Designing a Minibinder for an Apple Domain-Containing Protein

An exposed strand edge poses a double chemical problem: a partner must satisfy its backbone hydrogen bonds while fitting the side chains around it. On this Apple domain-containing protein from Trichomonas vaginalis, such a strand lies beside helices bearing aliphatic, aromatic and polar groups. All structures and binding effects described here are computed, and none are measured.

Target sequence: MVSDLHHLFSAPKTLNGARSNYKFDEFPYSECIKFCKDNECQTTAPSNPDQYSCLHKSKKKWMPVKKDRGQVVRAIFYFFTVYGEKYCKLSDLGDLSTLKSWNQNYPPSDFEILRNNIVNQTQGNINPYIDDYSLVNQAF

Starting binder, 64 residues: QSHEIVVIIIQFPGWVVVAPVERGTEEGRRKVRSIFANLASKVAPSDLKELEEYEEEVLEFVDQ

Modelled complex:
Amino acid sequence: MVSDLHHLFSAPKTLNGARSNYKFDEFPYSECIKFCKDNECQTTAPSNPDQYSCLHKSKKKWMPVKKDRGQVVRAIFYFFTVYGEKYCKLSDLGDLSTLKSWNQNYPPSDFEILRNNIVNQTQGNINPYIDDYSLVNQAF
Amino acid sequence: QSHEIVVIIIQFPGWVVVAPVERGTEEGRRKVRSIFANLASKVAPSDLKELEEYEEEVLEFVDQ
Repeated sequence: MVSDLHHLFSAPKTLNGARSNYKFDEFPYSECIKFCKDNECQTTAPSNPDQYSCLHKSKKKWMPVKKDRGQVVRAIFYFFTVYGEKYCKLSDLGDLSTLKSWNQNYPPSDFEILRNNIVNQTQGNINPYIDDYSLVNQAF
Repeated sequence: QSHEIVVIIIQFPGWVVVAPVERGTEEGRRKVRSIFANLASKVAPSDLKELEEYEEEVLEFVDQ
């Protein structure tokens, strides 16, 4: 595991930890030990868990809330299109089949498409997987 | 003197950035500031304070 090659800042400081290298994964809510929404976390399972991101009981896996899954994976696929595996392996961030399934099951919304010009890094590039999410299966 | 490269994943509501950043250097700090300046120009005004707090968290990590 490449412990210092990536960092996730999507959760409150206590969950995100400055040096955490959580893999993205999908797992049953019964395996979650912490549920997070709106920068607040709780250890009790909520009645509406689909509105939460969660930390796996192993403390090594992160499952974003459903509405974020597509955006996350399209950003990851774009990163690997630009840089290859120069800085980290895709398998270190998550299982490829799981990441591809999130792209397919959570296609870009109109908001995501409109925001595409902004999501591109400081280099100003447009993410092609937001404009045409079917490209992921051709590239990966 | 290690110029460690970390891949940061910045997830803010509606926005995701994945970028390599050099830790412990002014170049890495400038890159983080540039990413957040770009985000600040695009988010709703009501989100700017939260975004500034998030930027401070990321800069603190990069400086370590």

Each step makes replacements in the binder and is compared with the parent sequence, the best design so far.

Step 1. W15Y replaces a second-strand tryptophan that rests against target Arg115. It makes predicted binding stronger and is carried forward. Tyr15 keeps the contact, as suits an aromatic ring beside arginine, while the binder shifts and its Tyr54 leaves target Phe9. The smaller ring may allow better seating.

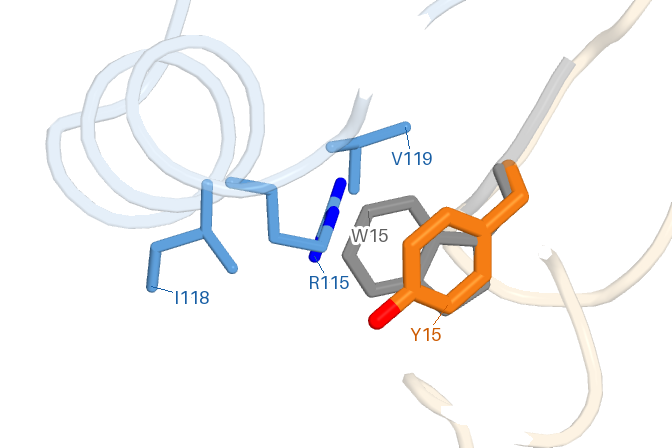
W15Y near target Arg115, Ile118 and Val119, with the old side chain gray, the new one orange and target residues blue. Dashes in these pictures mark polar contacts in a single prediction; the description keeps to bonds found in a majority of the models.

Step 2. I9D alters a first-strand residue that pairs with the target backbone and touches target Leu8, Phe24 and Leu93; P20F alters a second-strand proline against target Phe79, Tyr83 and Tyr87. The prediction for the pair: binding is sharply down. No reliable complex emerges. Burying a carboxylate is probably costly, though the added ring may also contribute.

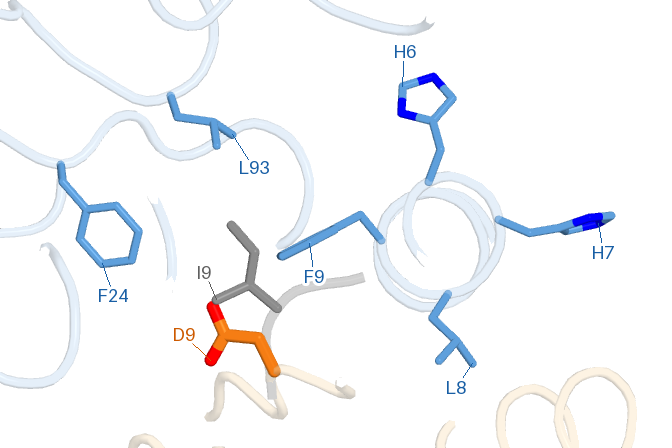
I9D among target Leu8, Phe24 and Leu93.

Step 3. I10E changes a first-strand residue grazing target Phe9, and P13I a loop proline without lasting target contact. After both, the binder is expected to bind far more loosely. Its placement becomes uncertain. The sparse original contacts do not explain this; the binder's own fold may suffer.

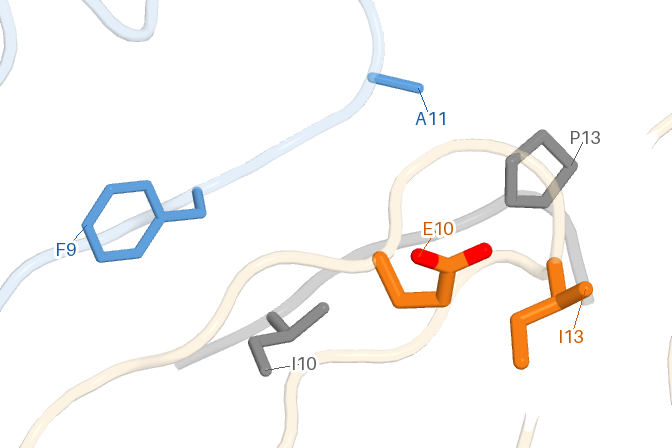
I10E and P13I, overlaid on the parent's pose, near target Phe9 and Ala11.

Step 4. I8Y enlarges a first-strand residue lying on target Phe9, while N38S shortens a first-helix residue with no steady contact. Together they make predicted binding much weaker. The model finds no dependable arrangement, possibly because tyrosine crowds the paired strands.

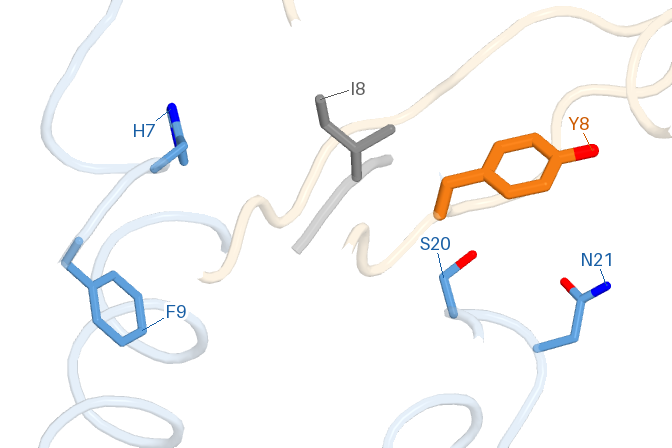
I8Y near target His7 and Phe9.

Step 5. K42L replaces a first-helix lysine against target Val119, and E57Q a second-helix glutamate hydrogen-bonded to target Asn16. Here predicted binding is up, and both enter the parent sequence. The binder shifts, Leu42 meets target Ile118, and Gln57 brushes target Phe9 and Pro12. Leucine plausibly suits this aliphatic patch, but the credit cannot be divided.

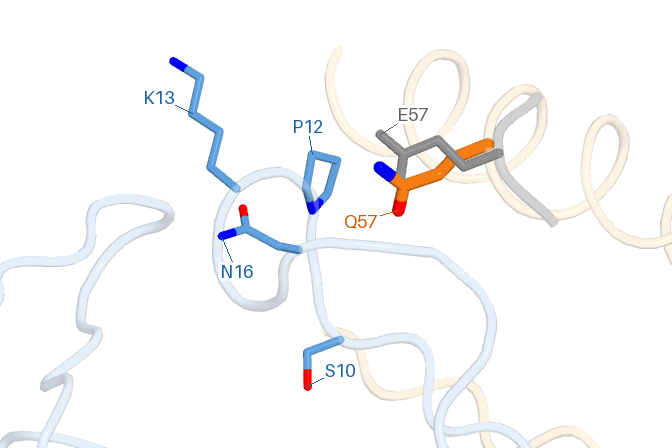
E57Q near target Pro12, Lys13 and Asn16.

Step 6. I10V trims the residue grazing target Phe9. Y54E replaces a second-helix tyrosine that covers target Ser10, Ala11 and Pro12 and hydrogen-bonds to the Ser10 backbone. The resulting binder is predicted to bind much more loosely. Val10 skims target Leu8, and Glu54 only skims Ser10 and Ala11. Lost nonpolar cover may outweigh new backbone bonds and a salt bridge from binder Glu53 to target Lys13.

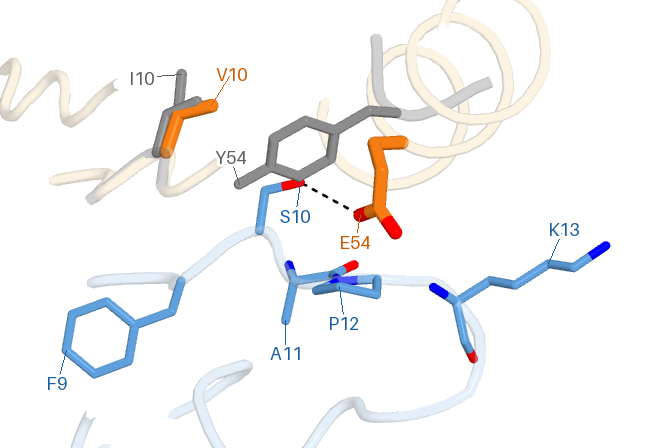
Y54E and I10V near target Phe9, Ser10, Ala11 and Pro12.

Step 7. V7L and Q11P alter first-strand residues that pair with the target backbone. Binder Val7 also touches target His6, Phe79 and Cys88, while binder Gln11 hydrogen-bonds to target Asp68. The replacements make predicted binding far weaker. No convincing complex forms. Proline lacks the amide hydrogen used in strand pairing, and leucine may fit poorly.

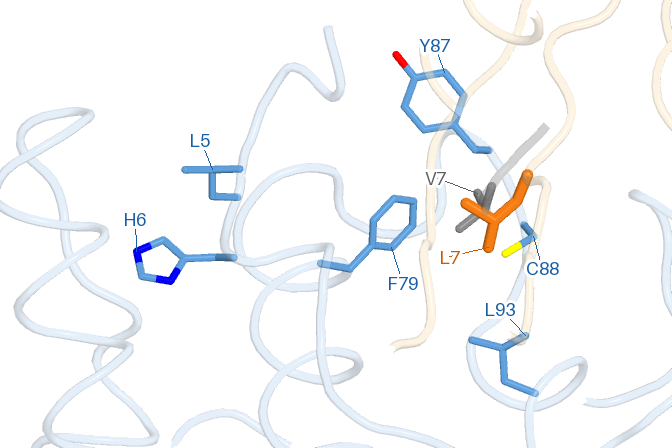
V7L among target His6, Phe79 and Cys88.

Step 8. P20F again replaces the proline against target Phe79, Tyr83 and Tyr87, now with R23E in a loop without steady contact. The computed verdict: binding is steeply down. The binder has no trustworthy placement. Two such results with P20F suggest that phenylalanine is too bulky here, although neither isolates it.

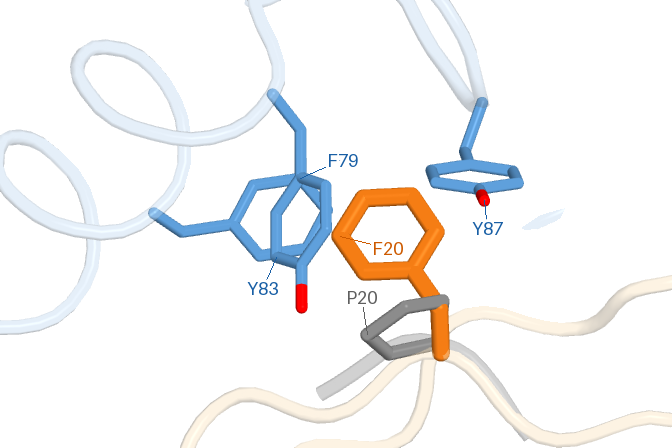
P20F, overlaid on the parent's pose, beside target Phe79, Tyr83 and Tyr87.

Step 9. I8L changes the residue on target Phe9, and Y54L the tyrosine over target Ser10, Ala11 and Pro12. After these, the binder is predicted to bind more tightly, and both are kept. Binder Leu8 only grazes target His6, and binder Leu42 leaves target Ile118, but Leu54 now rests on Phe9. That nonpolar match may explain the gain.

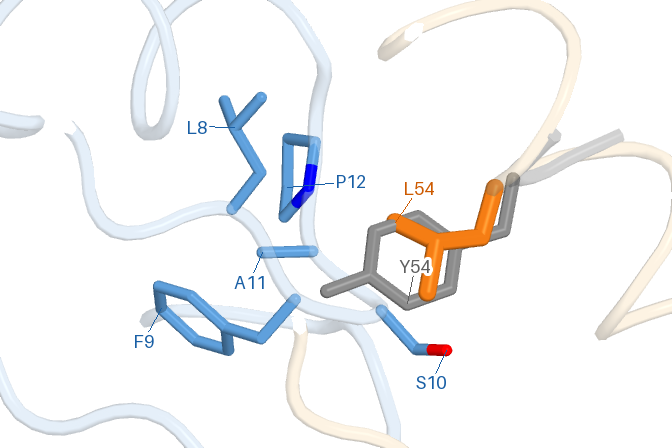
Y54L near target Leu8, Phe9 and Ser10.

Step 10. A19N changes a second-strand alanine grazing target Phe79, and L54A shortens the leucine on target Phe9. They make predicted binding much weaker. Asn19 remains marginal, and Ala54 has no stable contact. Uncovering Phe9 is a plausible cause, which a new salt bridge from binder Glu53 to target Lys13 does not offset.

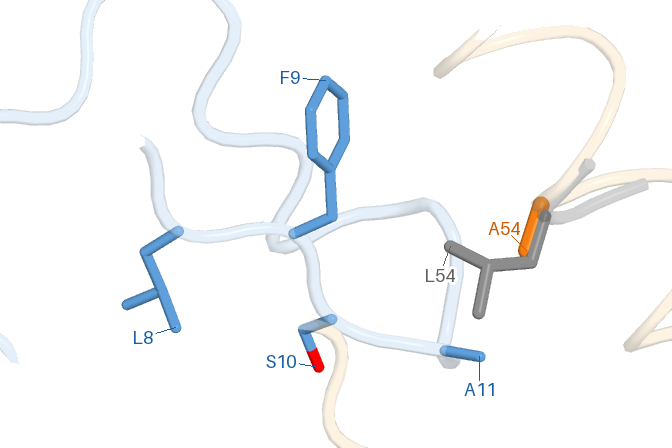
L54A near target Leu8 and Phe9.

Step 11. I5F replaces a first-strand residue on target Tyr87, and V16T a second-strand valine against target Gln71, Val72 and Ala75. Here predicted binding is flat, so the parent sequence stays. Phe5 retains Tyr87, and Thr16 retains Val72 and Ala75, probably because threonine resembles valine in shape. Binder hydrogen bonds to target Asp68 and Gln71 disappear, perhaps balanced by new contacts with target Val72 and Lys13.

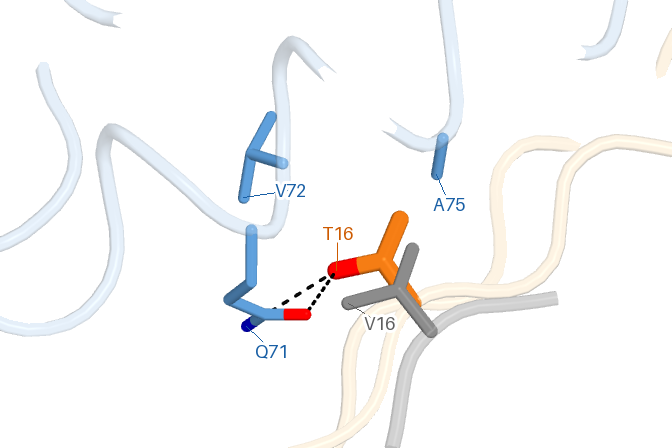
V16T beside target Gln71, Val72 and Ala75.

Step 12. I5T changes the residue on target Tyr87, while Q57E changes a glutamine that now touches target Lys13 and hydrogen-bonds to Asn16. The binder is expected to bind as before, and neither is kept. These contacts all persist, suggesting that position 57 accepts either amide or carboxylate.

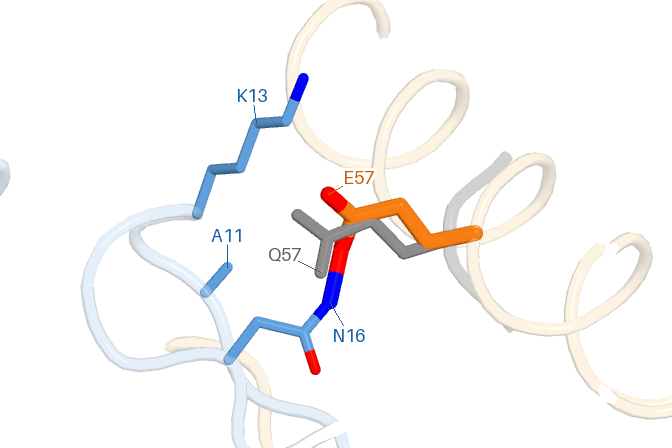
Q57E near target Lys13 and Asn16.

Step 13. V6H replaces a first-strand valine on target His6, and V18I a second-strand valine on target Ala75 and Phe79. They make predicted binding essentially no different, leaving the parent sequence in place. Binder His6 hydrogen-bonds to target His7, and Ile18 additionally reaches target Ile76. Binder Gln57 loses its contact with target Lys13, which may cancel these additions.

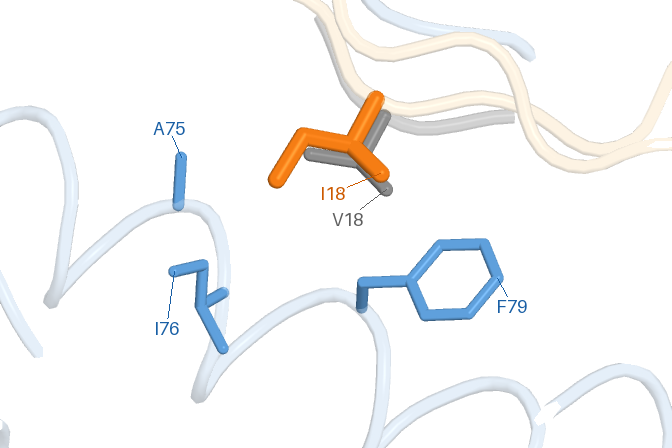
V18I beside target Ala75, Ile76 and Phe79.

Step 14. V6Y changes the valine on target His6. I9H replaces the isoleucine now enclosed by target Leu5, His7, Phe24 and Ile76 and paired with the target backbone. The forecast: binding is far down. No credible complex results. Like aspartate, polar histidine probably suits this largely hydrophobic pocket poorly, though Tyr6 may share the blame.

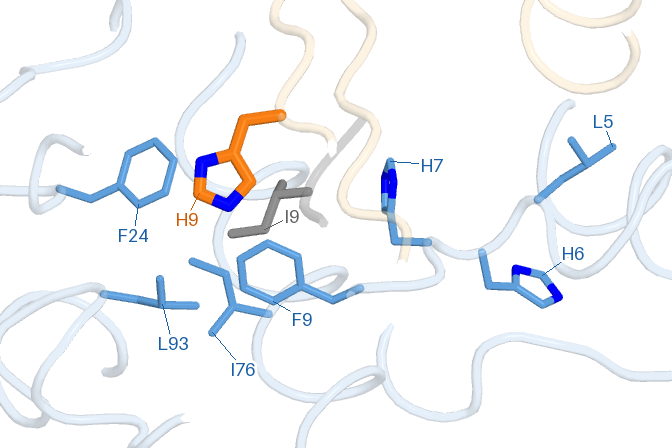
I9H among target Leu5, His7, Phe24 and Ile76.

Step 15. I5S shrinks the residue on target Tyr87. After it, the binder is predicted to bind as before, and the parent sequence stands. Ser5 still touches Tyr87. With phenylalanine and threonine also tolerated, side-chain identity seems to matter little here.

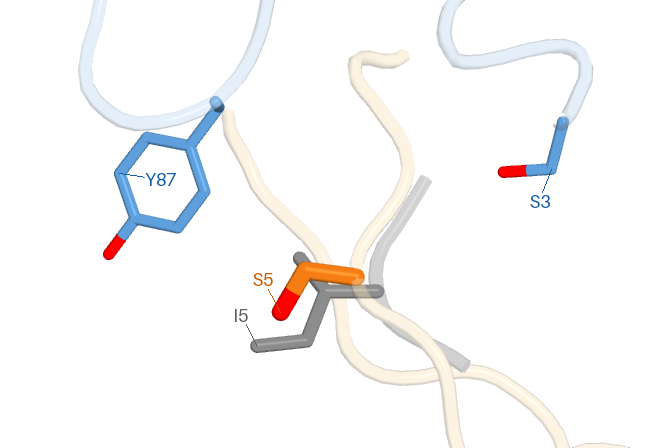
I5S near target Ser3 and Tyr87.

Step 16. N38E replaces a first-helix asparagine now against target Gln123. It makes predicted binding weaker and is set aside. Glu38 keeps that contact, and binder Leu42 gains target Val119, so the contacts do not explain the decline. Desolvating a charge without a partner is one possibility.

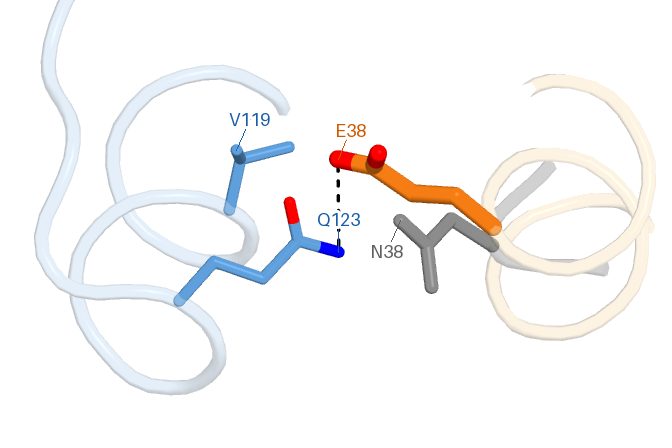
N38E near target Val119 and Gln123.

Step 17. Q11R replaces a glutamine that now hydrogen-bonds to target His7 and Asp68, pairs with the Leu8 backbone and touches Phe9. L42W enlarges a leucine skimming target Ile118, Val119 and Gln123. Here predicted binding is greatly down. Arg11 forms a salt bridge with Asp68 and Trp42 meets Ile118 and Val119, but the binder shifts and position 11 loses its other contacts. The bulkier side chains may disturb strand pairing.

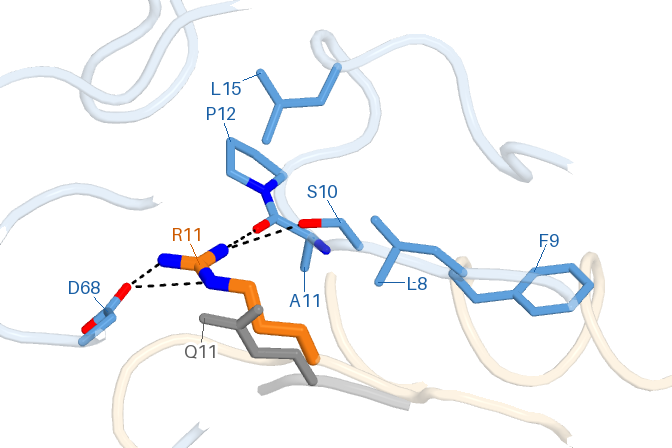
Q11R near target Leu8, Phe9 and Asp68.

The best design carries I8L, W15Y, K42L, Y54L and E57Q. Its modelled interface is confident, and its predicted binding is far stronger than that of the starting binder.

Final sequence: QSHEIVVLIIQFPGYVVVAPVERGTEEGRRKVRSIFANLASLVAPSDLKELEELEEQVLEFVDQ

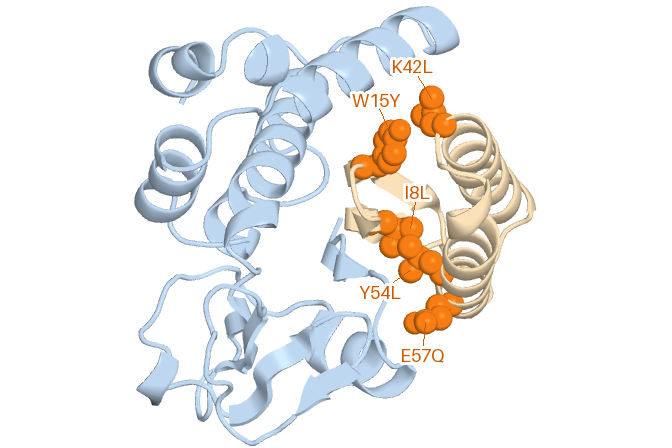
The final complex, with the target pale blue, the binder pale orange and side chains that differ from the start as orange spheres.

The predictions favor a binder strand that pairs with the target backbone at His6 and Leu8, with aliphatic binder Val7 and Ile9 filling the adjacent hydrophobic surface and binder Gln11 supplying hydrogen bonds. On the binder's second strand, they favor Tyr15 against target Arg115, compact branched residues at 16 and 18 near target Ala75, and Pro20 against the aromatic cluster. On its helices, they favor leucine at 54 over target Phe9, moderate bulk at 42 and neutral asparagine at 38. Binder position 5 is permissive, and 57 accepts glutamine or glutamate.

Chiefly on the evidence of paired replacements, the predictions disfavor polar residues at binder position 9, proline or arginine at 11, large rings at 8, 20 and 42, and a tiny or charged residue at 54. Throughout, a new salt bridge appears to be a poor trade for strand pairing or close nonpolar packing.